The starting design is a 76-residue minibinder that sits with its third and fourth helices against a bacterial cytotoxic translational repressor from a toxin-antitoxin stability system.

Target sequence: MTARVLLDLNLPAFQDDLLALEVTQIRLILKTLRKVRALDWAAVYRDPGLKWEQIKGEPGLFTIRLSRACRALVVREGDAMRFVAVHADHDQTYGRK

Starting design: SAEEALRRLVEVGRRVAENPELFEEKLEEMKRLFREAAREMSEREVRLRLAVAAFKSGSEEAAEAVARFFEALARR

A model of the two together, with the target as the first chain:
């Protein structure tokens, strides 16, 4: 129930998404992944900064906020958080300049 | 082909996201394209591909249109 999160980063499509981002965004994402890896699942569901939200109509599919500009689409399978896609909002990144 | 059917389904979904009143009008076309794509993929794979496309668009309207479509599929 309160098991620790296991990160599954193996999907090539996710890897392509991540590696196409600017290095500054990748660094921010890795910081968040380090945080998430240290959480149990109860903490993921209640963390207001992660914005962990189920996709309506598809149980097991969620979005998670990885940085101010980046969200990920993830599948929860047991204790594994399996990353499927990453989206960066270019308008959100303008505030860093 | 299944990839072509999926591409068309994503495009119809985008138009519905832009004009939500089209949902009921386009629902049968979307179901047909979904079934066509699912012949070579699985239904789960087609749903995942739709969710990914909506997610990558960055559009809340697209996410909502996909959710409505998933609910309509589940009722049948």

Helix 3 lies across the target's strands, making hydrophobic contacts flanked by salt bridges. Helix 4 meets the target loop running from Ile55 to Glu58. All structures and binding effects described here come from computation rather than measurement. Every edit changes a binder residue, and each design is compared with the parent, the best design so far.

## Design 1

Binder Lys56 forms a salt bridge with target Asp17 and a backbone hydrogen bond to target His87, while binder Ala67 rests against the target's own Lys56. What does Lys56→His + Ala67→Tyr do?

Prediction: The modelled interaction gets weaker. His56 hydrogen-bonds to target Asp17 and touches Ala85, and Tyr67 still meets target Lys56. The salt bridge and the His87 bond are gone, as is binder Phe55's contact with target Thr63. A mostly neutral histidine may be a poorer partner for aspartate, though either edit could be responsible.

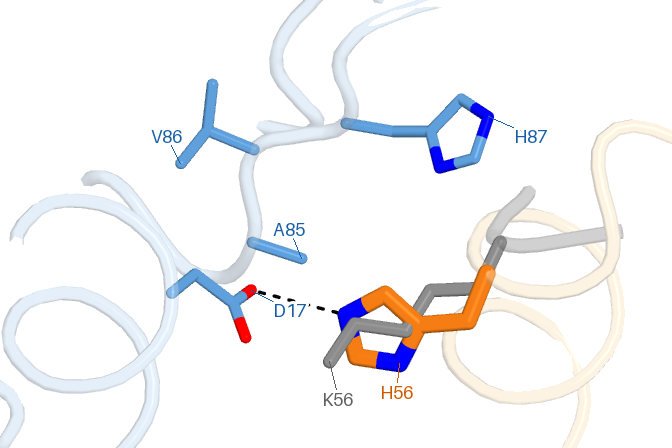
Lys56→His beside target Asp17, Ala85, Val86 and His87, with the old side chain in gray, the new one in orange and target residues in blue. Only one of the repeated predictions is pictured each time, with dashes for its possible hydrogen bonds; the text counts only contacts that most of the models share.

## Design 2

Binder Phe55 nestles among target Thr63, Arg71, Ala72, Leu73, Ala85, Val86 and His87. How does Phe55→Tyr fare?

Prediction: Predicted affinity decreases sharply, and no reliable binding pose emerges. Tyrosine adds only a hydroxyl, so this largely nonpolar pocket probably lacks either room or a hydrogen-bond partner for it.

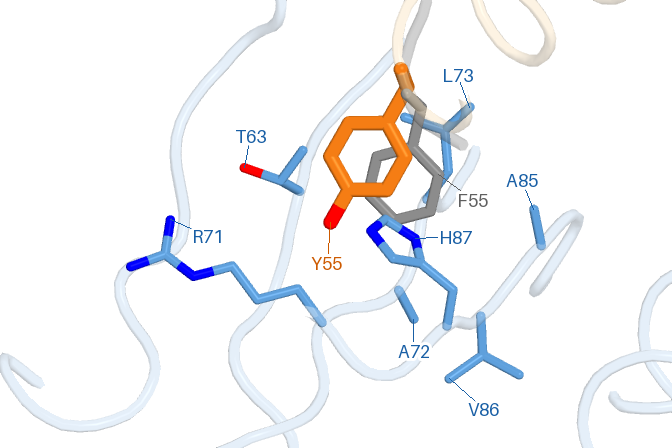
Phe55→Tyr among target Thr63, Arg71, Leu73, Ala85 and His87.

## Design 3

Binder Arg47 pairs with target Glu58, Ala51 grazes target Leu61 and Leu73, and Val52 leans on Leu73. What follows from Arg47→Phe + Ala51→Leu + Val52→Ile?

Prediction: The combination is predicted to be severely damaging, with the binder's placement uncertain. Phenylalanine cannot form the salt bridge, and the larger side chains at 51 and 52 may crowd the target's strands.

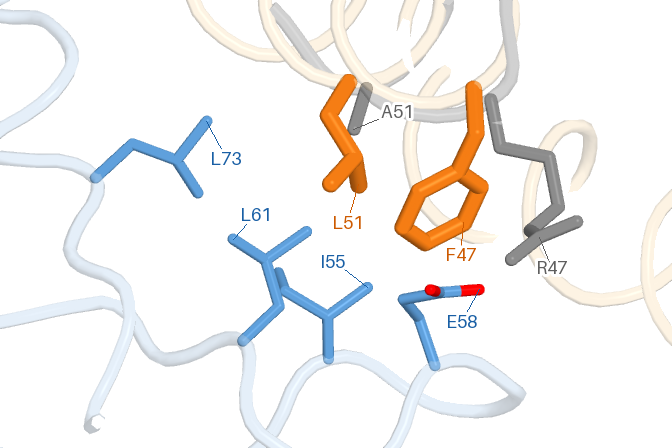
Ala51→Leu and Arg47→Phe overlaid on the parent's pose, near target Ile55, Glu58, Leu61 and Leu73.

## Design 4

Binder Phe55 fills its pocket on the target's strands, whereas binder Glu71 makes no lasting target contact. Where does Phe55→Tyr + Glu71→Leu rank?

Prediction: It ranks far lower, again without a dependable pose. Tyr55 alone gives the same result, so it is the likely cause, and Leu71 does not rescue it.

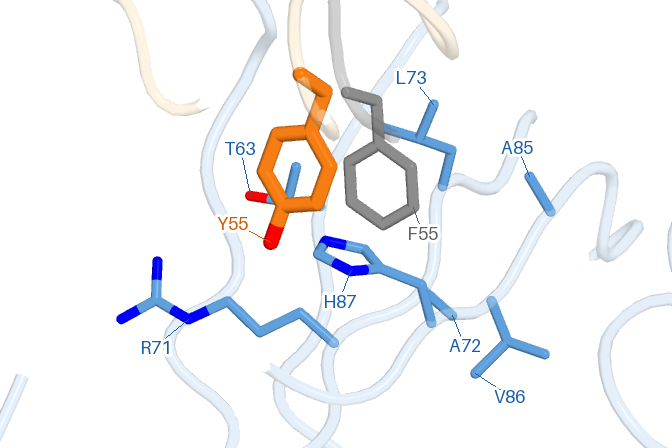
Phe55→Tyr with target Thr63, Arg71, Ala72, Leu73, Val86 and His87.

## Design 5

Binder Glu60, on helix 4, has no consistent contact with the target. What is the effect of Glu60→Arg?

Prediction: Predicted affinity increases, and this design becomes the parent. Arg60 also lacks a steady partner, so contacts do not explain the gain. Reversing the charge might alter long-range electrostatics or the binder's own stability.

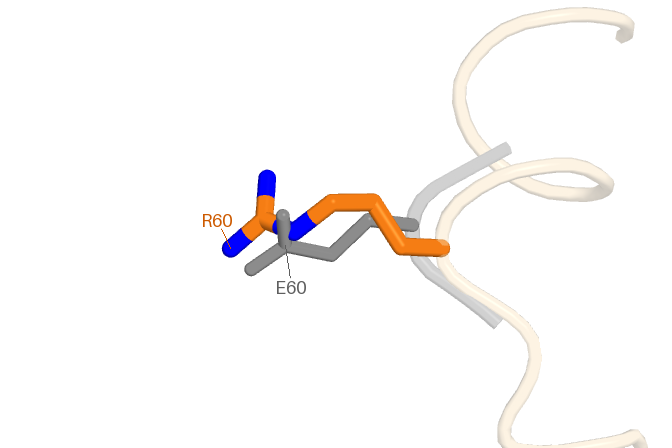
Glu60→Arg, with no target residue near enough to be drawn.

## Design 6

Binder Arg47 lies against target Glu58 in a salt bridge, Phe55 occupies the pocket, and Ala67 touches target Lys56. How does Arg47→His + Phe55→Glu + Ala67→Glu compare?

Prediction: The modelled interaction gets much weaker, and the binder finds no convincing position. Burying a carboxylate in the nonpolar pocket would be costly, and histidine is a short, weakly charged substitute for arginine. The edits' separate effects are unknown.

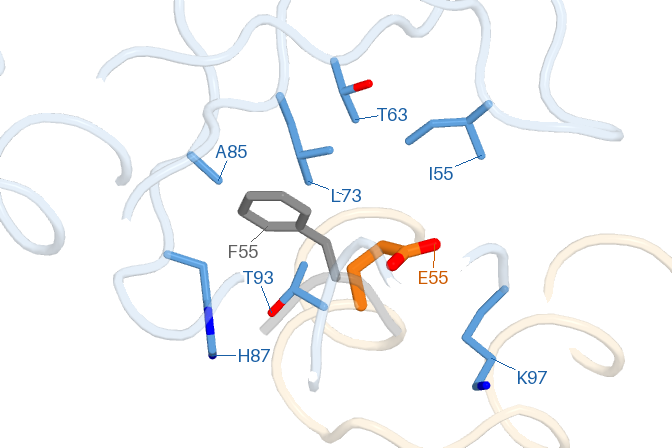
Phe55→Glu near target Ile55, Thr63, Leu73, Ala85 and His87.

## Design 7

Binder Ala63 makes no steady target contact, and Ala67, a turn further along helix 4, rests on target Lys56. What happens with Ala63→Ile + Ala67→Gly?

Prediction: The pair is predicted to be advantageous, and both edits pass into the new parent. Ile63 reaches target Ile55, while Gly67 only brushes target Lys56. Binder Phe70 now meets target Ile55 too, and binder Arg60 comes near the like-charged target Arg71. Added hydrophobic contact and a closer fit to the loop may outweigh that repulsion, though neither edit is tested alone.

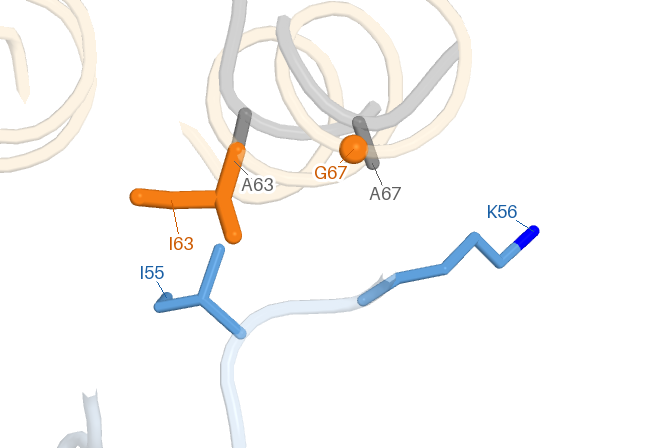
Ala63→Ile and Ala67→Gly next to target Ile55 and Lys56.

## Design 8

Binder Phe70 covers target Ile55, Gly57 and Glu58, and in this parent binder Glu71 forms a salt bridge with target Lys56. What does Phe70→Ile + Glu71→Ala do?

Prediction: This design ranks lower. Ile70 touches only target Gly57, Ala71 has no lasting contact, and binder Lys56 loses its backbone bond to target His87. Reduced coverage of the loop and the missing charge pair could both contribute.

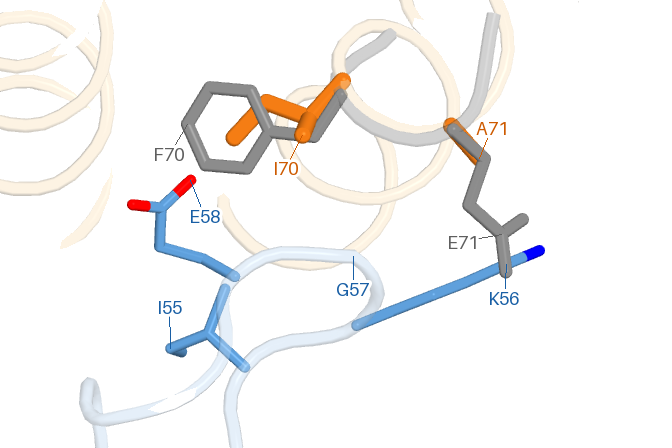
Phe70→Ile and Glu71→Ala along target Ile55, Lys56, Gly57 and Glu58.

## Design 9

Binder Val52 lightly contacts target Leu73, Val84 and Ala85, while Phe70 lies over the target loop. How does Val52→Leu + Phe70→Met fare?

Prediction: Predicted affinity decreases steeply, and no pose is trustworthy. Both edits stay hydrophobic, which suggests that shape matters: leucine may be too long at 52, or flexible methionine may replace a flat ring poorly.

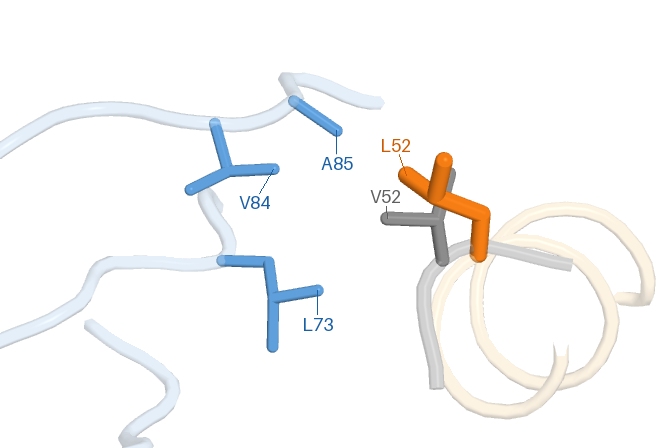
Val52→Leu placed on the parent's pose, by target Leu73, Val84 and Ala85.

## Design 10

Binder Leu48 grazes target Leu61 and Val84, and Phe70 contacts target Ile55, Gly57 and Glu58. What comes of Leu48→Thr + Phe70→Tyr?

Prediction: The modelled interaction gets far weaker. Thr48 has no steady target contact, and Tyr70 keeps Gly57 and Glu58 but loses target Ile55. Each edit adds polarity and gives up a hydrophobic contact, so either may account for the drop.

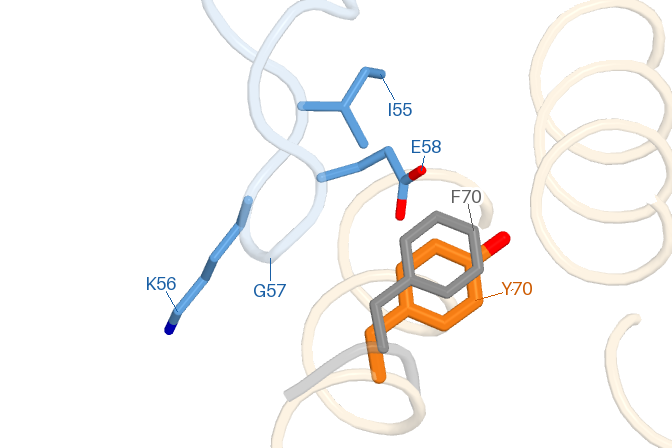
Phe70→Tyr against target Ile55, Lys56, Gly57 and Glu58.

## Design 11

Binder Val52 skims target Leu73, Val84 and Ala85, Phe55 sits in the pocket, and Ala62 has no regular target contact. Where does Val52→Thr + Phe55→Leu + Ala62→Met rank?

Prediction: It ranks higher, and all three edits are carried forward. Thr52 keeps valine's light contacts, and Met62 makes no steady ones. Leu55 retains target Arg71, Ala72, Ala85, Val86 and His87 but gives up Thr63 and Leu73, while binder Ala51 now settles against Leu73. A smaller nonpolar residue at 55 may let helix 3 seat more closely, but no single edit can be credited.

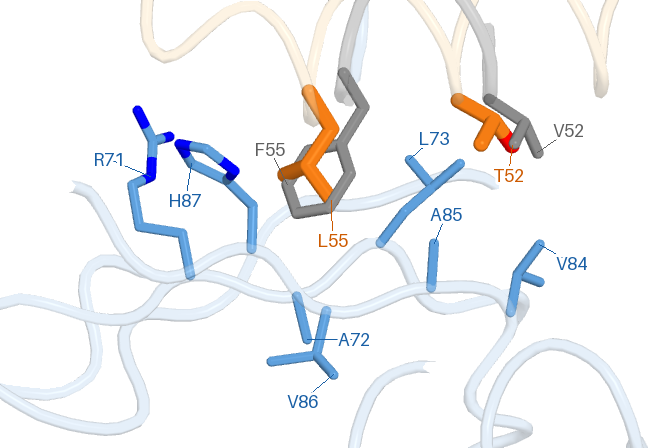
Phe55→Leu and Val52→Thr beside target Arg71, Leu73, Val84, Ala85 and His87.

## Design 12

Binder Arg47 holds its salt bridge to target Glu58, and Gly67 just brushes target Ile55, Lys56 and Gly57. What is the effect of Arg47→Asn + Gly67→Asp?

Prediction: These edits are predicted to be highly damaging, leaving the pose unresolved. Asparagine lacks arginine's reach and charge. Aspartate could in principle pair with target Lys56, but there may be little room for it against the loop.

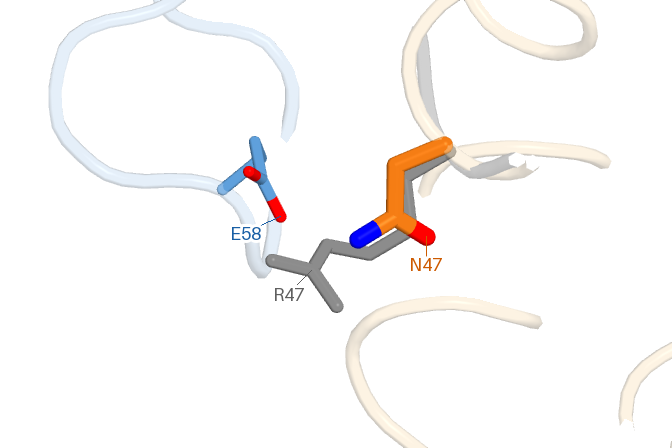
Arg47→Asn superimposed on the parent's pose, next to target Glu58.

## Design 13

Binder Arg47 both touches and pairs with target Glu58, and binder Glu71 lies against target Lys56. How does Arg47→Met + Glu71→Arg compare?

Prediction: A large decrease in predicted affinity follows. Met47 still touches target Glu58 but forms no salt bridge, and the binder's new Arg71 puts a positive charge beside target Lys56. Both positions stay in contact, so poorer charge matching is the likely reason.

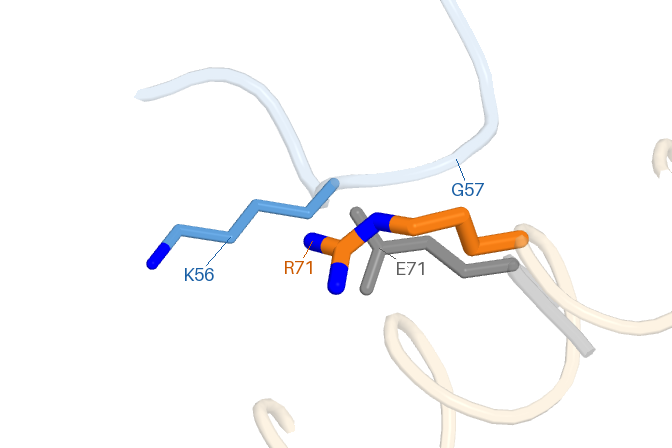
Glu71→Arg near target Lys56 and Gly57.

## Design 14

Binder Glu18, on helix 1, has no steady target contact, Arg47 pairs with target Glu58, and Leu55 occupies the pocket. What happens with Glu18→Leu + Arg47→Gln + Leu55→Phe?

Prediction: The design ranks much lower. Leu18 stays out of contact, and Gln47 only grazes target Glu58. Phe55 regains target Thr63 and Leu73, but binder Ala51 loses Leu73 and binder Lys56 loses its bond to target His87. Since earlier parents accommodate Phe55, the missing salt bridge is a plausible contributor.

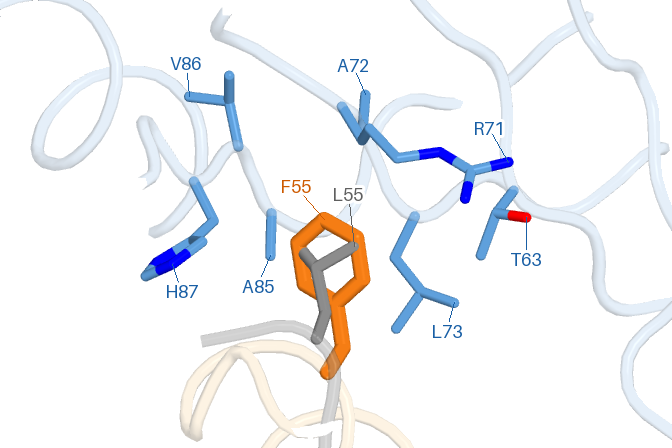
Leu55→Phe among target Thr63, Arg71, Leu73, Ala85 and His87.

## Design 15

Binder Phe70 spreads across target Ile55, Gly57 and Glu58. What does Phe70→Asp do?

Prediction: The modelled interaction gets markedly weaker. Asp70 still touches target Gly57 and Glu58, but it loses Ile55 and brings a negative charge close to Glu58. This lone edit shows that the position matters, probably through both nonpolar coverage and charge.

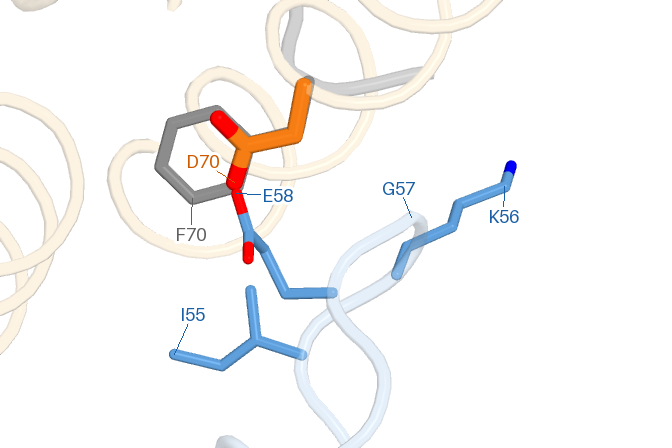
Phe70→Asp beside target Ile55, Lys56, Gly57 and Glu58.

## Design 16

Binder Arg44 forms a salt bridge with target Glu77, Ala51 rests on target Leu73, and Phe70 covers the loop. How does Arg44→Lys + Ala51→Glu + Phe70→Ile fare?

Prediction: The set is predicted to be very damaging, and no credible pose is found. Lys44 preserves the charge, whereas Glu51 would press a carboxylate against a leucine, and Ile70 covers less of the loop in Design 8. The latter two are likelier causes, though none is isolated.

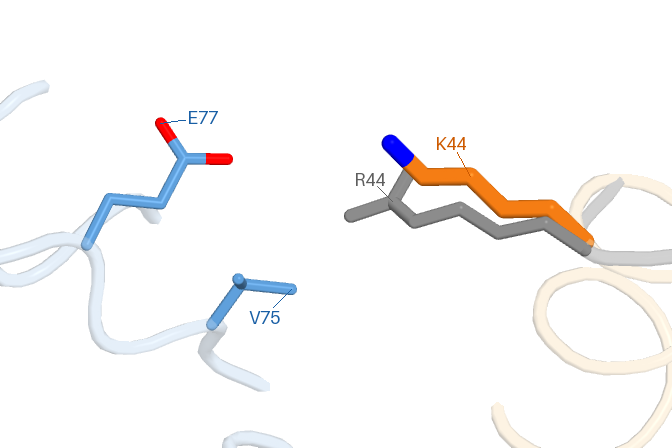
Arg44→Lys laid over the parent's pose, near target Val75 and Glu77.

## What the target favors

The best overall is Design 11, which ranks far higher than the start and has a confidently predicted interface. It carries Val52→Thr + Phe55→Leu + Glu60→Arg + Ala62→Met + Ala63→Ile + Ala67→Gly.

Final design: SAEEALRRLVEVGRRVAENPELFEEKLEEMKRLFREAAREMSEREVRLRLATAALKSGSREMIEAVGRFFEALARR

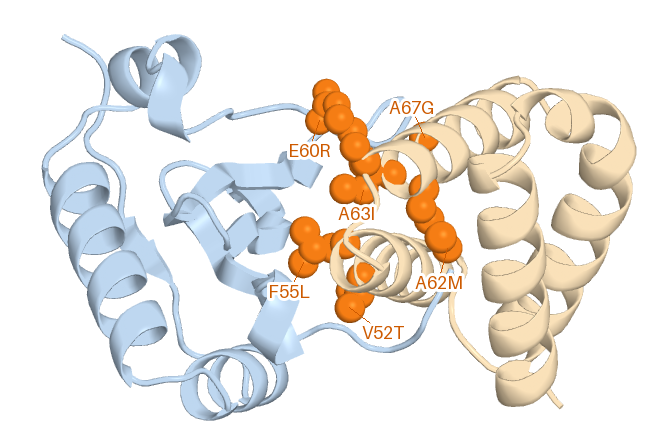
The whole final complex, with the target in pale blue, the binder in pale orange and side chains that differ from the start as orange spheres.

On helix 3, the predictions favor a nonpolar residue at binder position 55, in the pocket by target Ala85, Val86 and His87. Leucine appears in the best design and phenylalanine also fits, while tyrosine and probably glutamate should be avoided. Nearby, they favor binder Leu48 against target Leu61, a small Ala51 against target Leu73, and nothing larger than valine or threonine at 52, although this evidence comes from combined edits.

Around that core, they favor long, positive side chains facing the target's acids: binder Arg44 with Glu77, Arg47 with Glu58 and Lys56 with Asp17. Every design that replaces Arg47 ranks far lower, though always with other edits present. Arginine is also favored over glutamate at binder position 60, for reasons the contacts leave open.

On helix 4, the predictions favor binder Ile63 and Phe70 covering target Ile55, with a minimal side chain at 67 and glutamate at 71 beside target Lys56. They disfavor an acid at binder position 70 and, less certainly, bulk at 67 or a positive charge at 71.